# Reading a minibinder's interface with a YopX domain protein

The target is a YopX protein domain-containing protein.

Target sequence: MLPMKVWDEQEKRMWFVQSLHIEDEWIRANDGSIYGEKKDLVRNFKLLYPTAQTDKNGQPIYQGDIVKVDNHPLQTKDIDNLNIKVGMDINGLYVVEYIEEEMAFVIGNLKPRAVIRHAEVVGNIYETPHLLEGES

Starting binder sequence: NYFKMFRKKIAKLKRKIRRIIRKLKKQGGDIPRNKRIIKKLRKHLDQLDEFEKDVNFEEKEQEELRKRHQ

A model of the two together, with the target as the first chain:
């Protein structure tokens, strides 16, 4: 089972949740190292959930991640350069979002299973928001 | 529904690909250029089938999840 992540707004830093203390509303978090640890109130963090999916390299995909979809087999292509165009426009950069009405995560309005074999986590909207500025 | 709209897009694309394959076969399915294109288009159809299976499987999982949360 993958841990949740939290974004620390004050320190501008991502942590993994080690334990969540509901009654007293605080979190024990770590940075993946032996000694990197923080305790703070839940309200000082943005909670980020894992999608339970991994990208093409086995990297866990979390809410708020930025994924690059590349070389998708259904990407629109011109067959033998003969102006025979088939496919869908799938390649690109996307934010992983949770859609409450669907009770589901989506990547660029697609279900994760449709794209994750061709997706690579390249950042997230908290640590690397600028990755979306150059999207074309 | 999100999944319904997406499945319609897949079905439309499959019909287009099959129509192109039929046209190429009428022109001459043994012509090397046409044979190569038909092979690529059939591979694309197979990829659409795999894609559709993934979408349908995920939709079924989401329906089961919704039932458990009601």
């Amino acid at each position: 089972m993958l841990p949740m992540k939290v974004w620390d707004e004050q320190e501008k830093r991502m942590w993994f949740v080690q334990s969540l203390h509901i009654e007293d509303e605080w979190i024990r978090a770590n940075d993946g190292s032996i000694y990197g640890e923080k305790k703070d109130l839940v309200r000082n963090f943005k909670l980020l959930y894992p999608t339970a999916q991994t990208d093409k390299n086995g990297q866990p995909i979390y809410q708020g991640d930025i994924v690059k979809v590349d070389n998708h087999p259904l990407q629109t292509k011109d067959i033998d350069n003969l102006n025979i165009k088939v496919g869908m426009d799938i390649n690109g950069l996307y934010v992983v979002e949770y859609i409450e009405e669907e009770m589901a995560f989506v990547i660029g309005n697609l279900k994760p299973r449709a794209v994750i074999r061709h997706a690579e986590v390249v950042g997230n909207i908290y640590e690397t928001p600028h990755l979306l500025e150059g999207e074309s | 529904n999100y999944f319904k709209m997406f499945r319609k897009k897949i079905a439309k694309l499959k019909r287009k690909i099959r129509r192109i394959i039929r046209k190429l076969k009428k022109q001459g399915g043994d012509i090397p250029r046409n044979k190569r294109i038909i092979k690529k288009l059939r591979k694309h159809l197979d990829q659409l089938d795999e894609f559709e299976k993934d979408v349908n499987f995920e939709e079924k999982e989401q329906e089961e999840l919704r039932k458990r949360h009601q």

All structures and effects here are computed rather than measured, with each outcome drawn from a comparison of predicted interfaces.

## Charged side chains on helix 2

The predicted outcome of E61A in the binder is no real change in binding to the target. E61, on helix 2, only grazes target R113, and alanine has no lasting contact there. The glutamate seems to contribute little in this setting, and the starting design remains the running best.

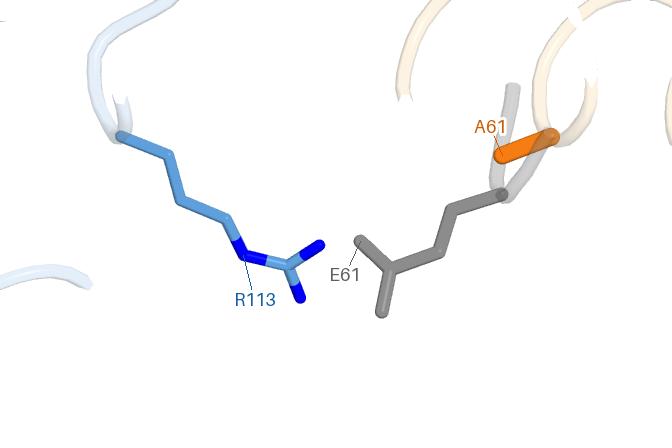
E61A beside target R113, with the old side chain in gray, the new one in orange and the target in blue. Here and below, any dashes link polar atoms that lie close in one sampled model; the text follows the consensus of the predictions, so the two can differ.

For the R36N mutant, modelled binding comes out level with the running best. R36, on helix 2, forms a salt bridge with target D80, which the shorter, neutral asparagine gives up, while binder Y2 gains a contact with target E102. Binder K40 also pairs with D80, which may explain why the arginine is dispensable. The substitution is not kept.

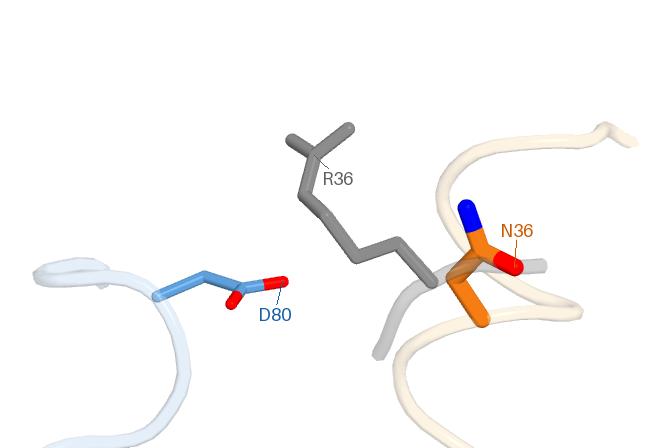
R36N shown with target D80.

## The target surface from E102 to R113

The predicted binding verdict on Q62L is steady. Q62, late in helix 2, rests against target A104 in a strand, whereas leucine lies against the neighbouring E102 and M103. Elsewhere, the salt bridge from binder D54 to target R117 disappears. The more hydrophobic side chain appears to trade contacts without net benefit, so Q62 stays.

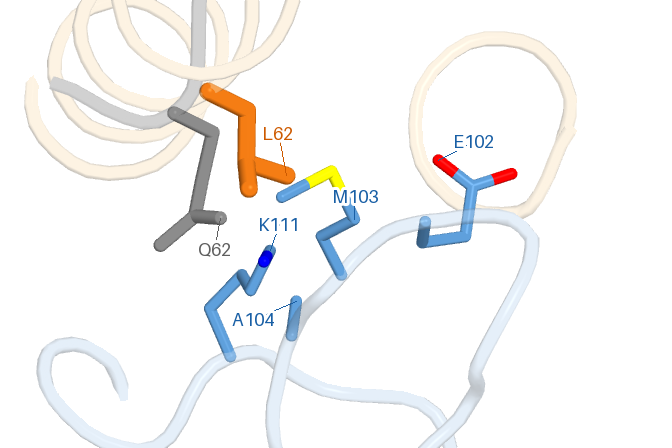
Q62L with target E102, M103, A104 and K111.

The binder with Y2Q is expected to bind the target about as avidly as the running best. At the start of helix 1, Y2 leans on target N109, while glutamine only skims E102, V106 and N109. The ring's contact seems to be worth little here, and the running best is unchanged.

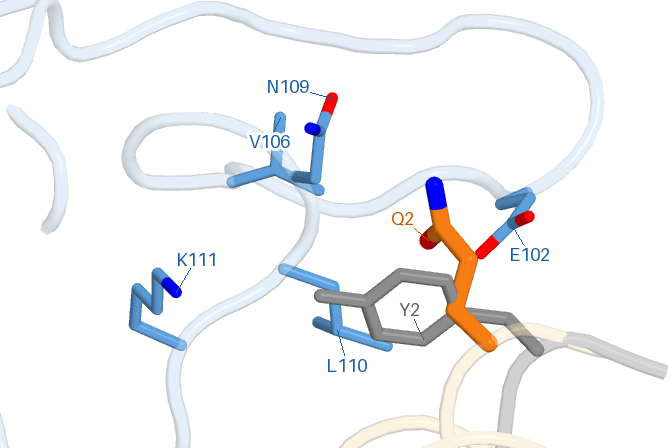
Y2Q among target E102, V106, N109, L110 and K111.

F6Q+F57E is predicted to make the binder bind the target better. On helix 1, F6 lies against target L110. Glutamine keeps that contact, reaches K111 and hydrogen bonds to its backbone, which a phenyl ring cannot do. On helix 2, F57 rests on target R113, while the glutamate replacing it makes only a glancing contact, although its negative charge suits an arginine neighbour. Binder Y2 also picks up target E102. Either the hydrogen bond or the charge could account for the gain, since neither substitution is tested alone. Both carry forward into the new running best.

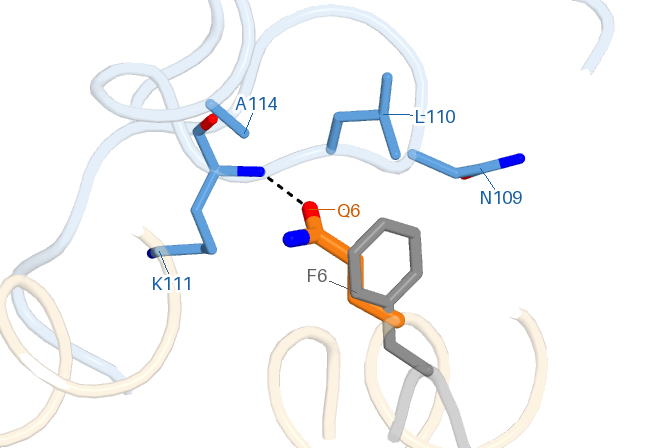
F6Q with target N109, L110, K111 and A114.

## The target loops from H72 to I90

For the binder carrying I20H, modelled association with the target is disfavored relative to the running best. Both side chains reach from helix 1 to target I84, but the more polar imidazole is probably a poorer partner for an aliphatic residue. Contacts also shift at the start of the helix: binder Y2 exchanges target E102 and V106 for L110 and a hydrogen bond to the N109 backbone, and binder Q6 loses L110. I20 is retained.

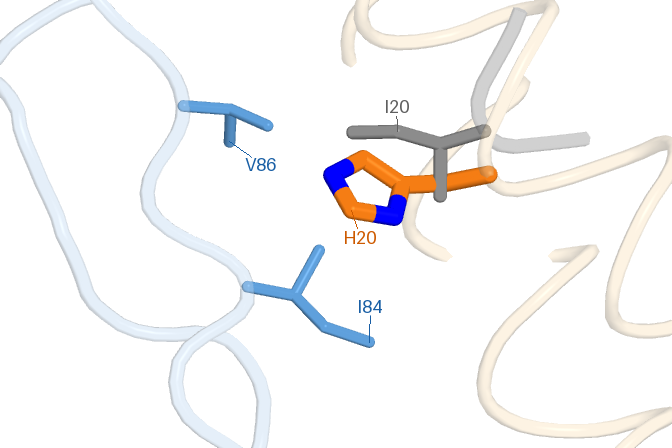
I20H next to target I84 and V86.

The computed outcome of F51P is a large loss of binding. F51, on helix 2, nestles among target H72, L74, M88, I90 and A114, a mostly hydrophobic cluster. With proline, the binder cannot be placed reliably on the target, so there are no new contacts to interpret. Proline removes the aromatic ring and tends to break a helix, and either effect could be responsible. The mutant is dropped.

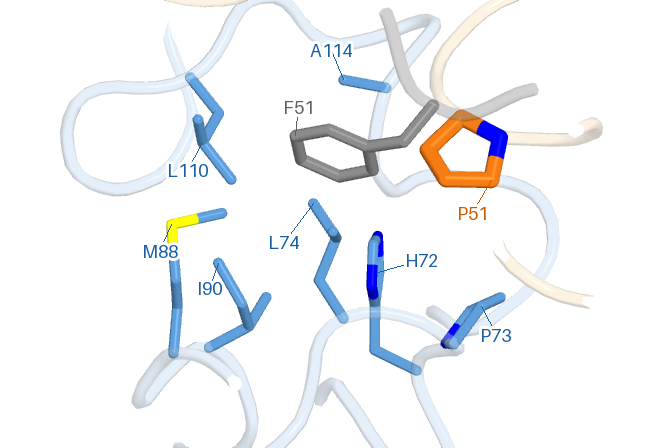
F51P with target H72, P73, L74, M88, I90, L110 and A114.

When binding is modelled for H44K, the result is parity with the running best. H44, on helix 2, sits against target L74 and V86. Lysine keeps V86 and swaps the L74 contact for a hydrogen bond to the backbone of P73. Its hydrocarbon stem and polar tip plausibly make up for the missing ring, but without a gain the design keeps H44.

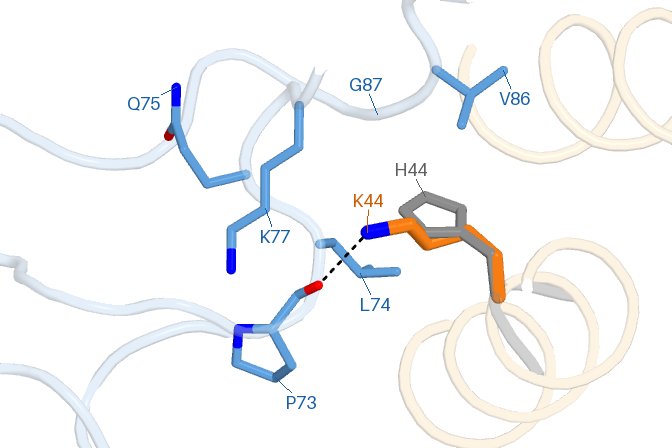
H44K beside target P73, L74, Q75, K77, V86 and G87.

For I17F, the verdict on predicted binding is much worse. I17, on helix 1, touches target V86, and the phenylalanine mutant yields no dependable arrangement of the complex. Both side chains are hydrophobic, so size and shape are the likely issue: a bulky, rigid ring may not fit where the helix meets this loop. The substitution is set aside.

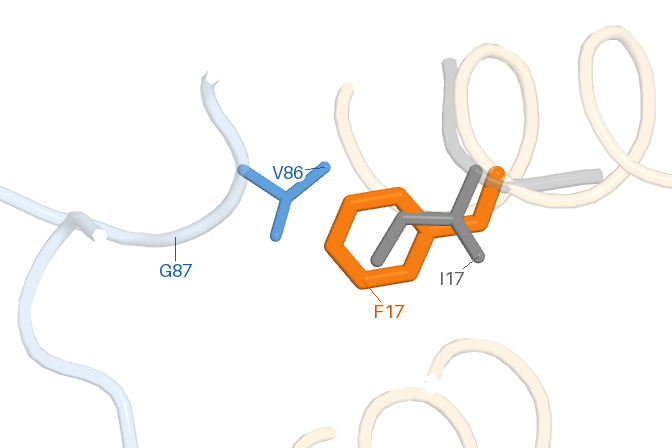
I17F with target V86 and G87.

## Around target K111 and the adjoining helix

The binder with R33N+E58G is expected to bind less avidly than the running best. Both positions are on helix 2. R33 contacts target L82, while asparagine finds no steady partner. E58 lies along target K111 and R113 and hydrogen bonds to the R113 backbone, whereas glycine retains only a faint contact with K111. Binder Y2 and Q6 also lose their packing against K111, and new contacts, including a salt bridge from binder R66 to target E102, do not compensate. Replacing a well-connected glutamate with helix-weakening glycine is a plausible cause, but R33N may share the cost. Neither is kept.

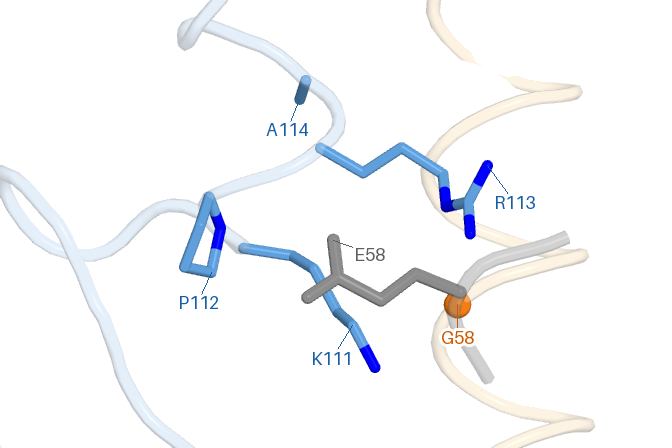
E58G with target K111, P112, R113 and A114.

Y2S+Q6W leaves the binder's predicted binding essentially unchanged. In the running best, Y2 touches target E102, V106, N109 and K111, while the small serine merely brushes K111. Tryptophan gives up Q6's contacts with target L110 and K111, including the backbone hydrogen bond, and settles against M88, I90 and P112. Binder F51 and V55 also reach P112, but binder R33, K40 and D54 lose some packing. New hydrophobic contact may offset these losses, though the separate effects are unknown. Y2 and Q6 stay.

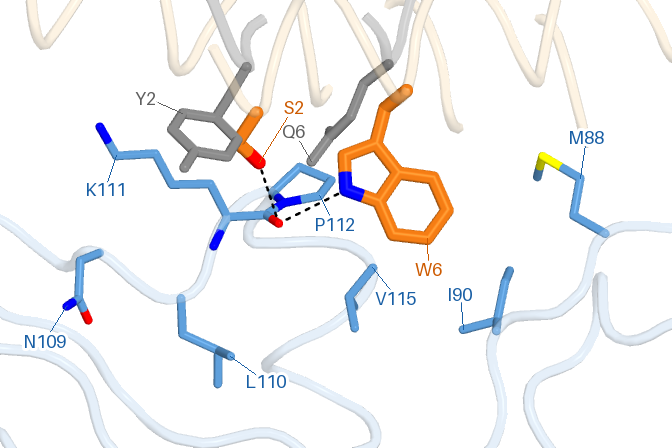
Y2S+Q6W among target M88, I90, N109, L110, K111, P112 and V115.

With D54H, the predicted association is less favorable than for the running best. D54, on helix 2, rests against target R113 and forms a salt bridge with R117. Histidine holds on to neither, and binder Q6 loses its packing against target K111. A largely neutral ring presumably suits these arginines less well than a carboxylate does, so the aspartate remains.

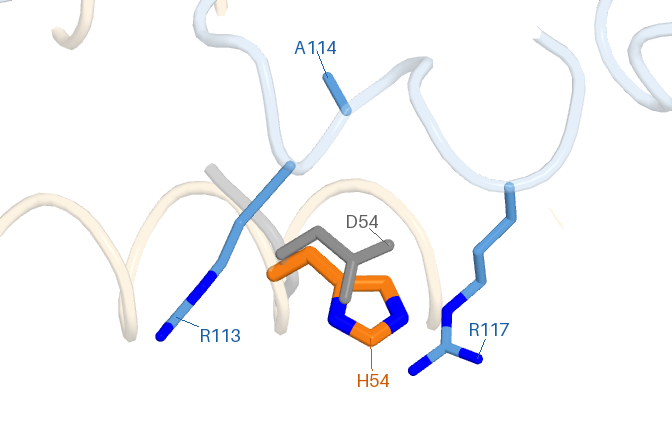
D54H beside target R113, A114 and R117.

The outcome of F3N is a predicted gain in binding. F3, near the start of helix 1, lies against target K111, which asparagine scarcely reaches. Binder Y2 loses target E102, V106 and K111, but helix 2 gains contacts: D54 with target A114, V55 with K111, and R66 with M103. The local contact does not explain the gain, although removing the ring may let the binder settle differently. N3 joins Q6 and E57 in the running best.

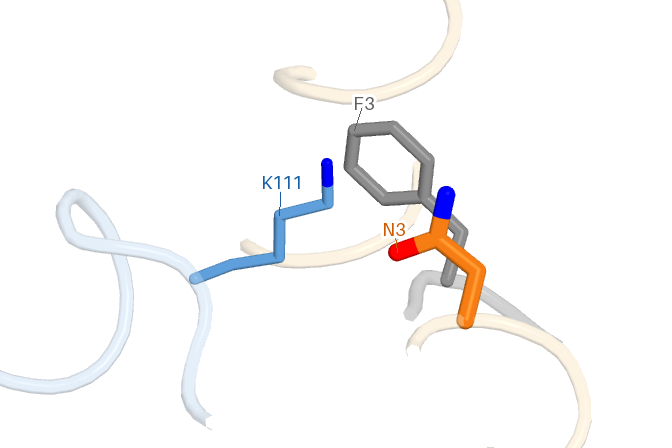
F3N shown with target K111.

## The middle of the binder's helices

Modelled binding for the I17V mutant shows a gain over the running best. Valine keeps the contact with target V86 and, like isoleucine, is branched and hydrophobic, but it is one carbon smaller. Elsewhere, binder Y2 gains target I99 and V106, binder N3 hydrogen bonds to target K111, and binder R33 loses target L82. Read alongside I17F, this suggests a tight space where less bulk helps helix 1 seat itself. V17 is carried forward.

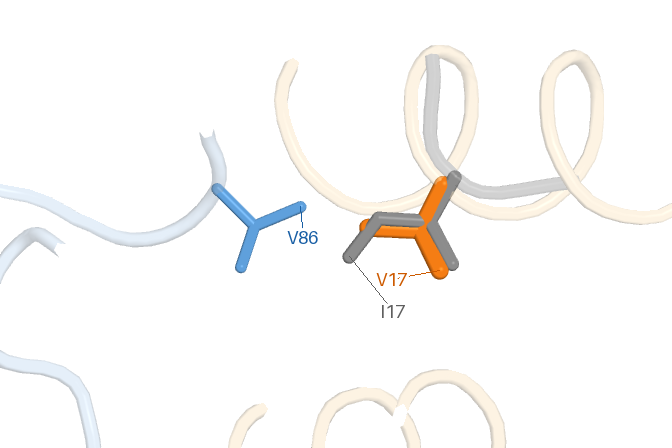
I17V next to target V86.

The computed verdict on F51I is sharply worsened binding. In the running best, F51 touches target H72, L74, M88 and A114, of which isoleucine reaches only L74 and A114. Binder H44 also loses a hydrogen bond to the target G87 backbone, and binder Q47 loses target L74, although binder L41 gains target I79 and V86. Hydrophobicity alone appears insufficient: both replacements tried here lack the broad ring that spans this cluster. F51 stays.

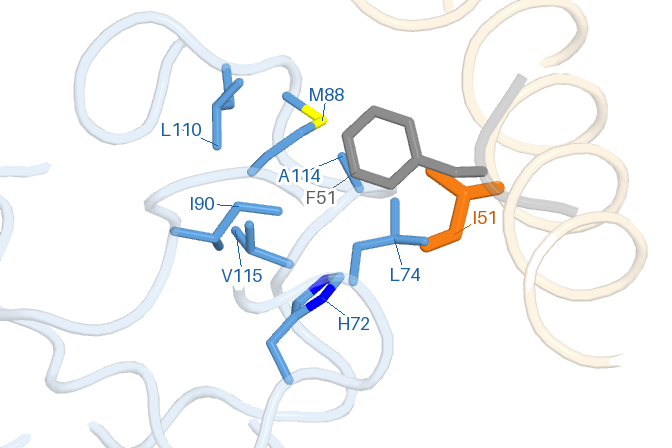
F51I among target H72, L74, M88, I90, L110, A114 and V115.

The binder with I10A is predicted to bind far less avidly than the running best. Neither side chain at this helix 1 position has a lasting contact with the target, so direct contacts do not explain the loss. Isoleucine may instead brace the binder's helices against each other. In keeping with an indirect effect, binder L13 loses target M88, and binder N3 and H44 lose their hydrogen bonds to target K111 and G87, even as binder Y2, R33 and L41 gain contacts. I10 is retained.

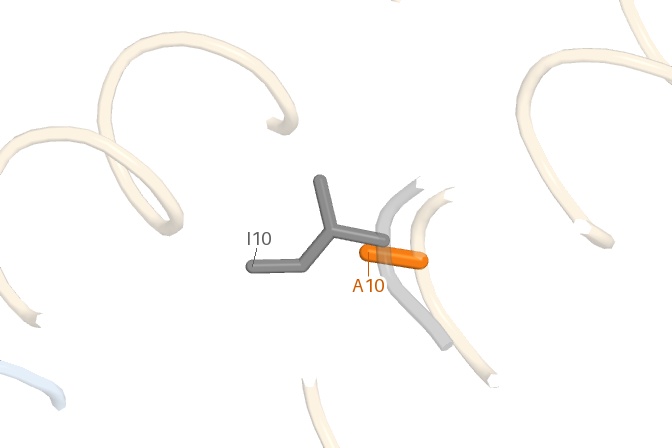
I10A, with no target residue near enough to be drawn.

## The interface as a whole

The overall best design carries F3N+Q6 in place of the starting F3 and F6, together with V17 and E57, making it the F3N+F6Q+I17V+F57E mutant. It is predicted to bind far better than the starting design, and its interface is modelled with confidence.

Final binder sequence: NYNKMQRKKIAKLKRKVRRIIRKLKKQGGDIPRNKRIIKKLRKHLDQLDEFEKDVNEEEKEQEELRKRHQ

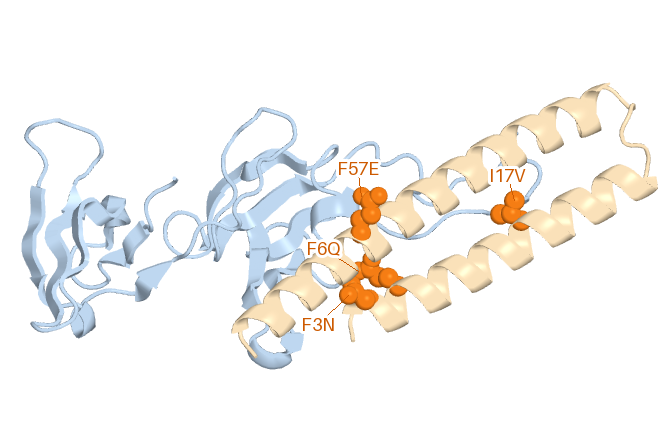
The final complex, with the target in pale blue, the binder in pale orange and the side chains that differ from the start as orange spheres.

The predictions favor hydrophobic side chains of the proper size against the target's loops. That means an aromatic ring at binder position 51 for target H72, L74, M88 and A114, a small branched residue at 17 for V86, and an aliphatic one at 20 for I84. They also favor keeping binder I10, probably as internal support.

Near the target's basic K111, R113 and R117, they favor polar and acidic partners. In the final model, binder D54 pairs with R117, E57 pairs with R113, and E58 hydrogen bonds to the R113 backbone. Binder N3 hydrogen bonds to K111, and Q6 to the backbone of target N109. The evidence for positions 6, 57 and 58 comes only from paired substitutions. Binder positions 2, 36, 44, 61 and 62 tolerate the replacements tried, even where a salt bridge is lost.

The predictions argue against proline or isoleucine at 51, a bulky ring at 17, histidine at 20 or 54, alanine at 10, and the combination R33N+E58G.